Mutating a minibinder against an archaeal peptidase A2 domain protein

The target is a peptidase A2 domain-containing protein from unclassified Candidatus Altiarchaeales, possibly one domain of it: MSEAKMEFDYIDNVPIIRATVTNKDKEMSIYFFVDSGADITMIPISAAKRLGFTKWDNKLLFAEGVGGGKIPYFIRKVNISVGNKKFESEIACALSDDVPFLFGRKSFNGTICFNEKRKKIIFNE

The starting design is a 63-residue minibinder: MSEYKKYELEILLRYKGEDGKEEEAVLKHYFDSKEDMEEFKEEYKEILKGQDVSIEFKKKKLQ

The site combines the target's nonpolar I45, W56, L60, F62, P72, F74 and L95 with two lysines, K49 and K70. The binder's first two strands face target F62, K70 and P72, while its helix and the following loop meet target K49, W56, L60 and L95. Nothing here is measured in a laboratory: structures and effects on binding alike come from a model. Each mutant is made from the running best, initially the starting design, and compared with it.

Problem: What happens when the binder's strands receive L13G and L27E?

Solution: Predicted binding is greatly reduced, and the mutant cannot be placed reliably on the target. Both leucines lie against target P72, and L13 also meets target F62. Glycine removes a side chain and glutamate brings charge to a nonpolar patch, so either could be responsible.

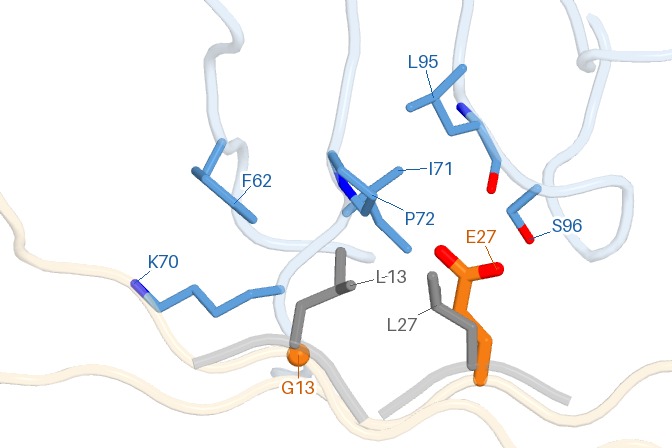
L13G and L27E are overlaid on the earlier pose near target F62, K70 and P72, with old side chains gray, new ones orange and target residues blue. Dashes in these pictures mark polar contacts in a single prediction; the text follows the consensus of the predictions, so the two can differ.

Problem: How does the binder fare with Y15F in its first strand and L48F in its helix?

Solution: The pair is predicted to weaken binding sharply. Residue 15 stays on target F62 and adds K70, while residue 48 keeps target L60 and L95 and adds P72. These gains do not explain the loss, though a rigid ring may fit poorly in the leucine's space.

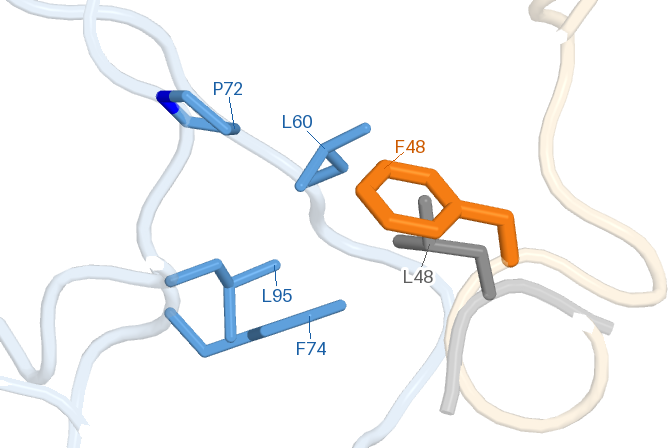
L48F is shown among target L60, P72, F74 and L95.

Problem: What does E23W, in the second strand, do alone?

Solution: Predicted binding is reduced. The glutamate forms a salt bridge with target K70, whereas tryptophan only rests against that lysine. A larger surface apparently does not make up for the missing charge pair.

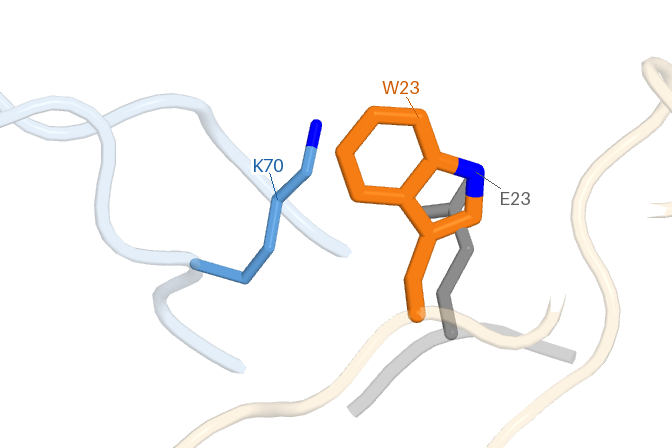
E23W is shown beside target K70.

Problem: What follows from combining Y15M with the helix mutation E43H?

Solution: Predicted binding falls steeply. Methionine keeps target F62 and reaches L60, but histidine replaces the salt bridge to target K49 with simple contact on I45 and K49. Binder F40 and Y44 gain target I45, and binder V53 leaves target F62. Losing either the charge pair or the aromatic ring could account for the result.

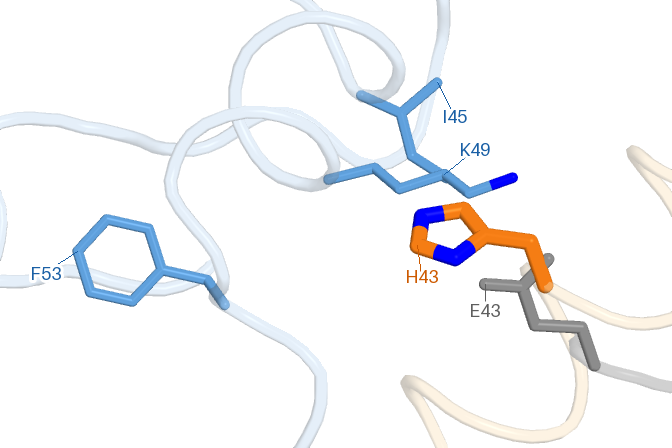
E43H appears with target I45, K49 and F53.

Problem: What is the effect of A25G, in the second strand?

Solution: It is predicted to weaken binding greatly. Alanine sits against target F62 and K70, while glycine only grazes K70. Binder Y15 picks up target K70, and binder V53 loses target F62. The methyl group probably fills a small gap, and glycine's flexibility may also loosen the strand.

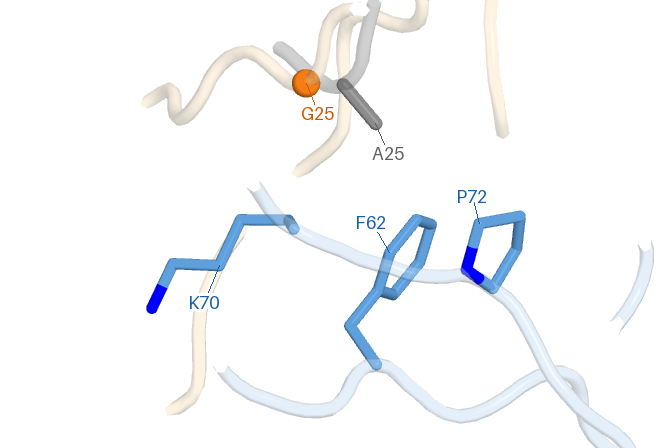
A25G is drawn with target F62, K70 and P72.

Problem: How do L48Q and the loop mutation Q51E affect the design?

Solution: Predicted binding is much reduced, with no dependable arrangement of the complex. In the running best, L48 covers target L60 and L95, and Q51 hydrogen-bonds to the backbone of target N58 and L60. Plausibly, glutamine is too polar for the first role, while charged glutamate lacks a hydrogen-bond donor for the second.

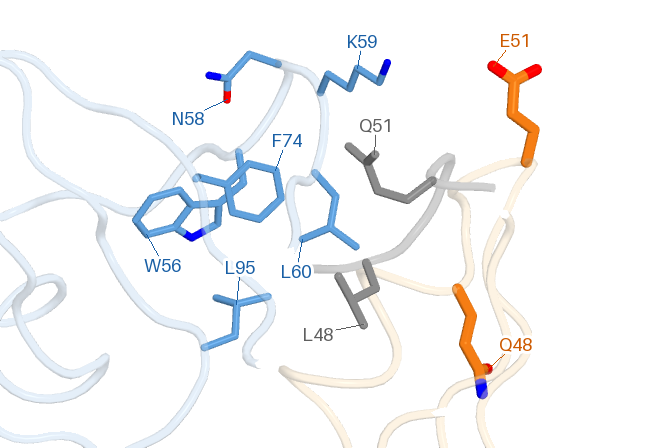
L48Q and Q51E are overlaid on the earlier pose near target N58, L60, F74 and L95.

Problem: What comes of pairing E24D with L48F?

Solution: Predicted binding drops sharply. Either acid at binder position 24 hardly meets target K70. The phenylalanine again adds target P72, but binder Q51 no longer nestles against target L60, and binder V53 loses target F62. Two poor results with L48F suggest crowding, although neither isolates it.

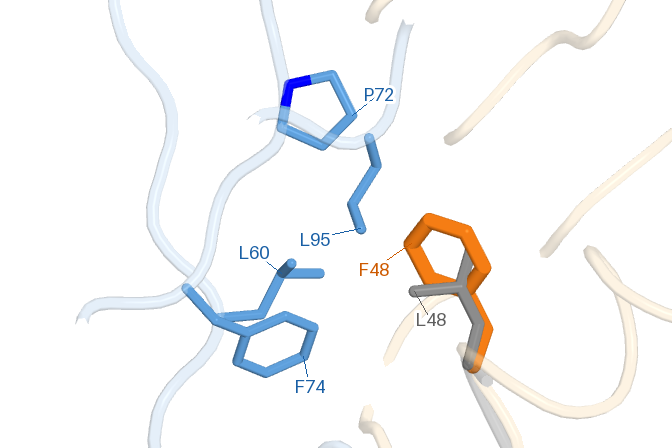
L48F appears beside target L60, P72, F74 and L95.

Problem: What does S2K, near the binder's amino terminus, do?

Solution: Predicted binding is essentially unchanged. Neither serine nor lysine makes lasting contact with the target, so the new charge presumably has no partner there. The starting design remains the running best.

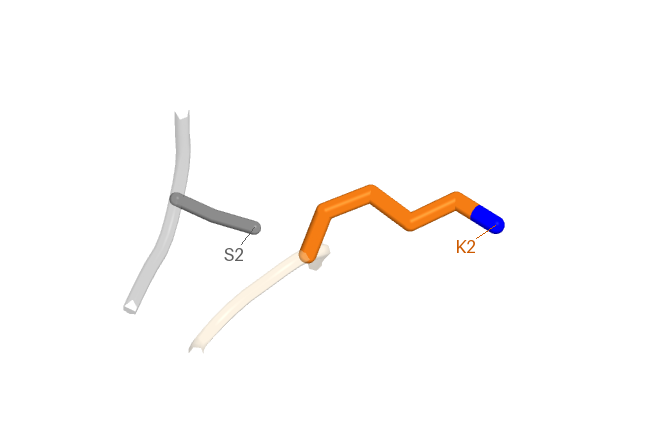
S2K is shown with the old binder overlaid on the new pose and no target residue close enough to draw.

Problem: How does the design respond to L13F and A25R?

Solution: Together they are predicted to weaken binding severely, and no trustworthy placement emerges. The original leucine and alanine both touch target F62, with target P72 and K70 alongside. There may be too little room for larger side chains, and arginine would also bring positive charge near that lysine.

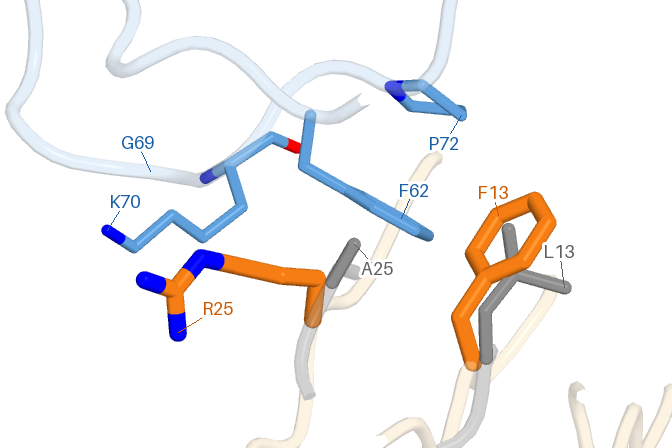
L13F and A25R are overlaid on the earlier pose by target F62, K70 and P72.

Problem: What happens with Y15W and E24A?

Solution: Predicted binding is reduced. Tryptophan keeps the tyrosine's contact with target F62 and adds K70, while residue 24 stays peripheral. Binder F40 gains target I45, but binder A25 and V53 both lose target F62. The larger ring may be displacing its neighbors.

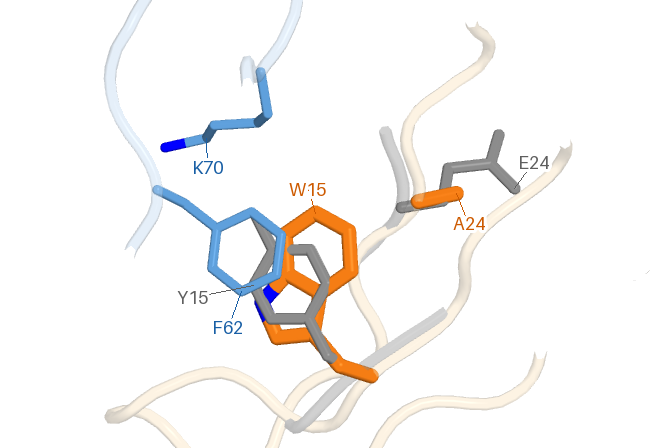
Y15W and E24A are drawn with target F62 and K70.

Problem: What do E43D and Q51F do together?

Solution: They are predicted to weaken binding. Aspartate preserves the salt bridge to target K49. Phenylalanine lies against target W56, L60 and F74 but cannot make glutamine's hydrogen bonds to the target backbone, a likely cost. Binder L48 also loses target L95, and binder V53 loses target F62.

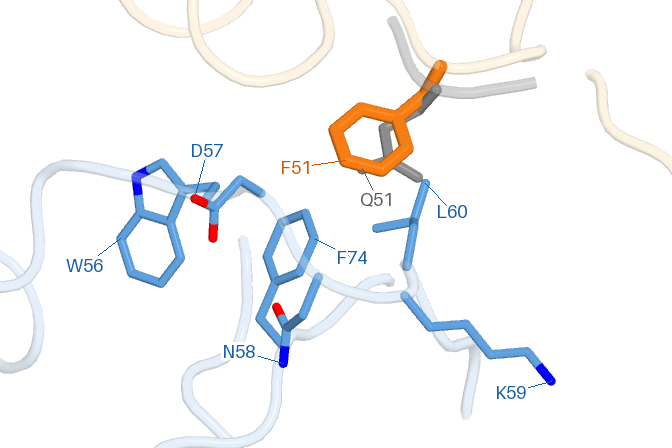
Q51F is shown near target W56, N58, L60 and F74.

Problem: What do M1N and E43D do together?

Solution: Predicted binding is improved, and this mutant becomes the running best. Residue 1 has no stable target contact in either form. Aspartate retains the bridge to target K49, and binder F40 and Y44 gain target I45, although binder V53 loses target F62. The shorter acid may let the helix settle closer, but M1N cannot be ruled out. The result also points to Q51F as the previous mutant's liability.

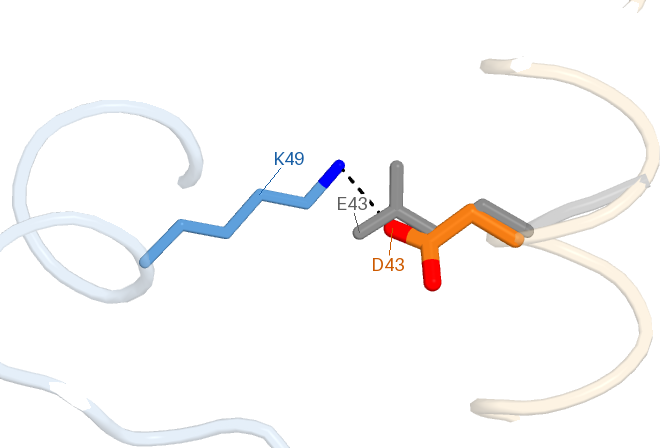
E43D is shown beside target K49.

Problem: How does this running best fare with E24A and Q51R?

Solution: Predicted binding declines. Arginine stays against target L60 and F74, but the hydrogen bonds shift from the backbone of target N58 and L60 to that of W56 and N58. Residue 24 still only skims target K70, while binder A25 loses target F62, as in the earlier mutant containing E24A. Either mutation could contribute.

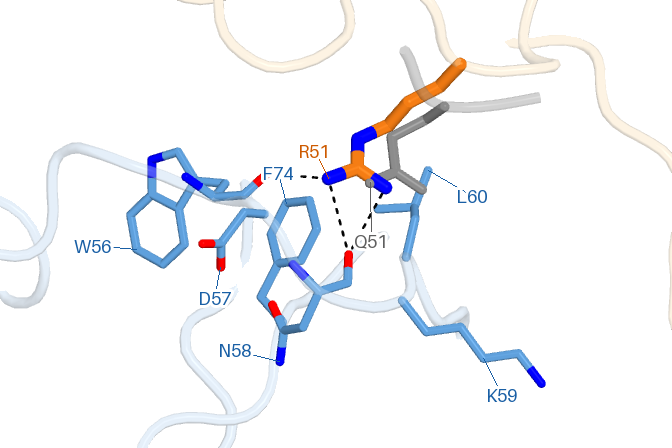
Q51R appears with target W56, N58, L60 and F74.

Problem: What is the effect of H29F, in the second strand?

Solution: It is predicted to strengthen binding and is carried forward. Histidine only brushes target L95, S96 and D97, whereas phenylalanine settles against S96. As the sole mutation it earns the credit, probably because a nonpolar ring is easier to bury at this edge of the site.

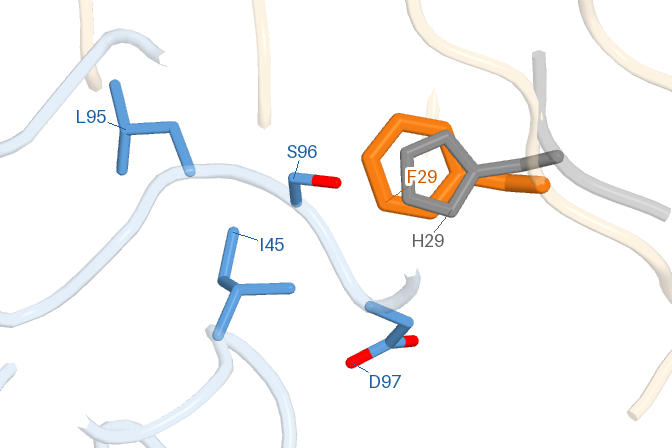
H29F is drawn with target I45, L95, S96 and D97.

Problem: What follows from L27Q together with Q63N?

Solution: Predicted binding is reduced. Like the leucine, glutamine 27 contacts target P72 and S96, and it adds a hydrogen bond to the backbone of target K70. The binder's terminal residue 63 makes no consistent contact either way. The new bond may not repay the cost of stripping water from an amide.

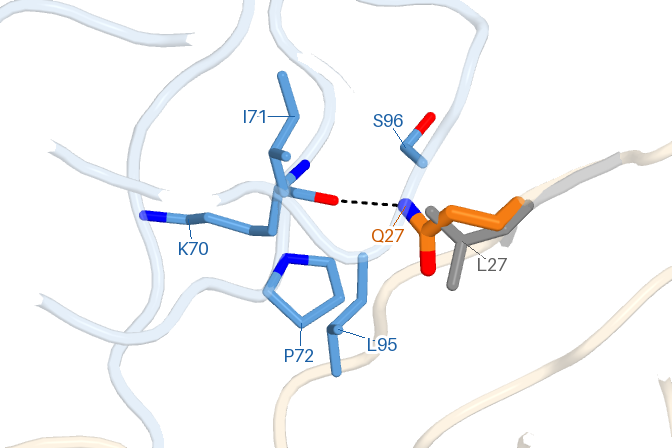
L27Q is shown near target K70, P72 and S96.

Problem: What follows from L27V together with the helix mutation I47Y?

Solution: Predicted binding is improved, and both mutations join the running best. Valine keeps target P72 and S96, while residue 47 moves from target W56 and L95 to I45 and W56. Binder L13 picks up target F62 and binder F29 reaches target I45, although binder D43 loses its salt bridge and binder Y44 leaves target I45. Better nonpolar fit may outweigh those losses, but the two mutations' shares are unknown.

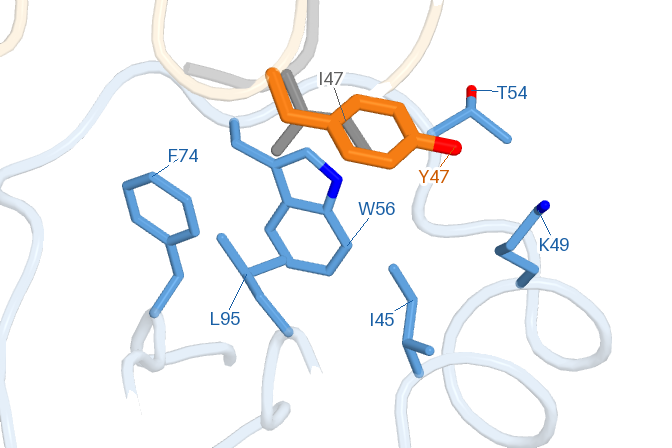
I47Y appears among target I45, K49, W56 and L95.

Problem: How does the design respond to Y44W and Q51R?

Solution: Predicted binding is greatly reduced, and the mutant's position on the target is uncertain. Y44 normally lies on target L95 and hydrogen-bonds to its backbone, while Q51 bonds to the backbone of target N58 and L60. Larger side chains with differently placed donors may disturb both anchors.

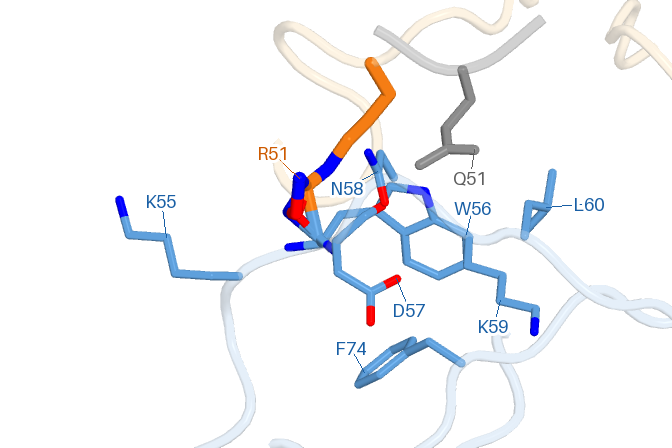
Q51R is overlaid on the earlier pose near target W56, N58, K59, L60 and F74.

Problem: What happens when the second strand receives E23D and V26L?

Solution: Predicted binding is about the same, so neither mutation is kept. Aspartate maintains the salt bridge to target K70, which valine and leucine at position 26 scarcely reach. Set beside E23W, this suggests that charge matters more than length at binder position 23.

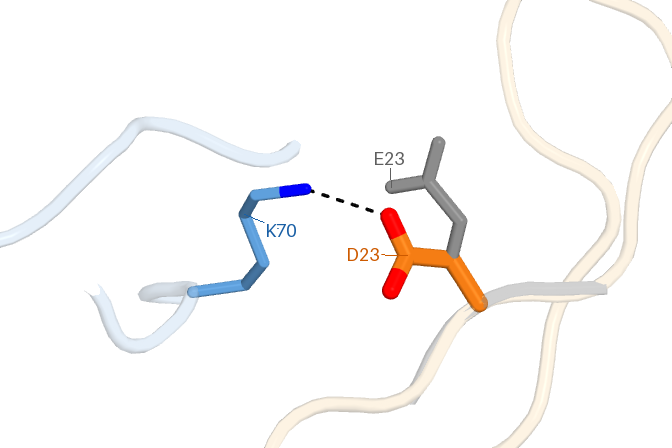
E23D is shown beside target K70.

Problem: What comes of combining Y15W with Y47H?

Solution: The combination is predicted to weaken binding greatly. Tryptophan again spans target F62 and K70, and binder L13 loses target F62. Histidine gives up target I45, keeps W56, and adds K49 and T54, with a hydrogen bond to the latter's backbone. Binder D43 regains its salt bridge. These polar gains seem unable to offset the disturbed nonpolar fit.

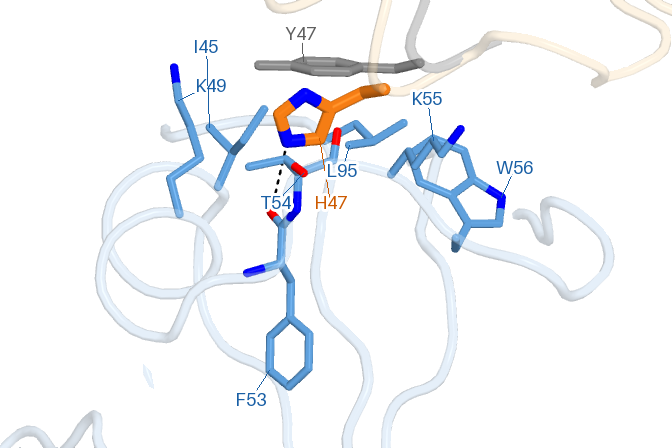
Y47H is drawn with target I45, K49, T54 and W56.

The best design overall carries M1N, L27V, H29F, E43D and I47Y. Its interface is modelled with confidence, and its predicted binding is far better than the starting design's. Its sequence is: NSEYKKYELEILLRYKGEDGKEEEAVVKFYFDSKEDMEEFKEDYKEYLKGQDVSIEFKKKKLQ

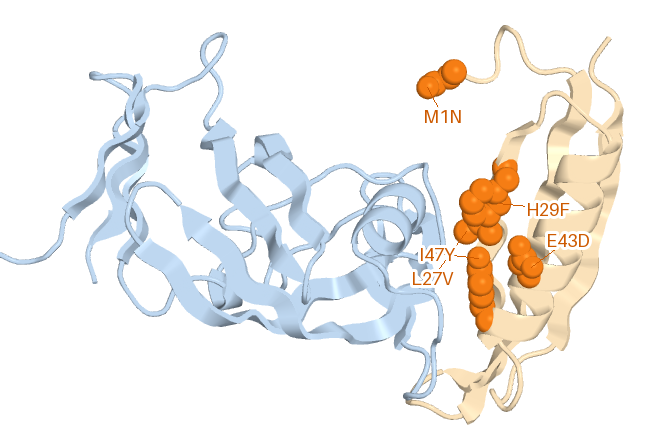
The final complex is shown with the target pale blue, the binder pale orange and the side chains that differ from the start as orange spheres.

What does this target want from a binder? The predictions favor a closely fitted nonpolar surface. On the binder's strands, L13, Y15, A25 and V27 cover target F62 and P72, helped by binder V53 in the loop, and binder F29 extends the surface to target I45 and S96. Single mutations support alanine over glycine at 25 and phenylalanine over histidine at 29. On the helix, the favored arrangement has tyrosine 47 against target I45 and W56, and leucine 48 against target L60 and F74.

Around that surface, the predictions favor an acid at binder position 23 for target K70, tyrosine at 44 for the backbone of target L95, and glutamine at 51 for the backbone of target N58 and L60. Aspartate is retained at binder position 43, though the best design does without its salt bridge.

The predictions disfavor glycine in the contacting strand positions, polar residues at binder positions 27 and 48, extra bulk at 13, 15, 25, 44 and 48, and replacement of binder Q51. Most of those warnings come from paired mutations, so they are less certain for any one position. An added contact or hydrogen bond is not enough to improve predicted binding, and is best judged alongside what the neighboring residues lose.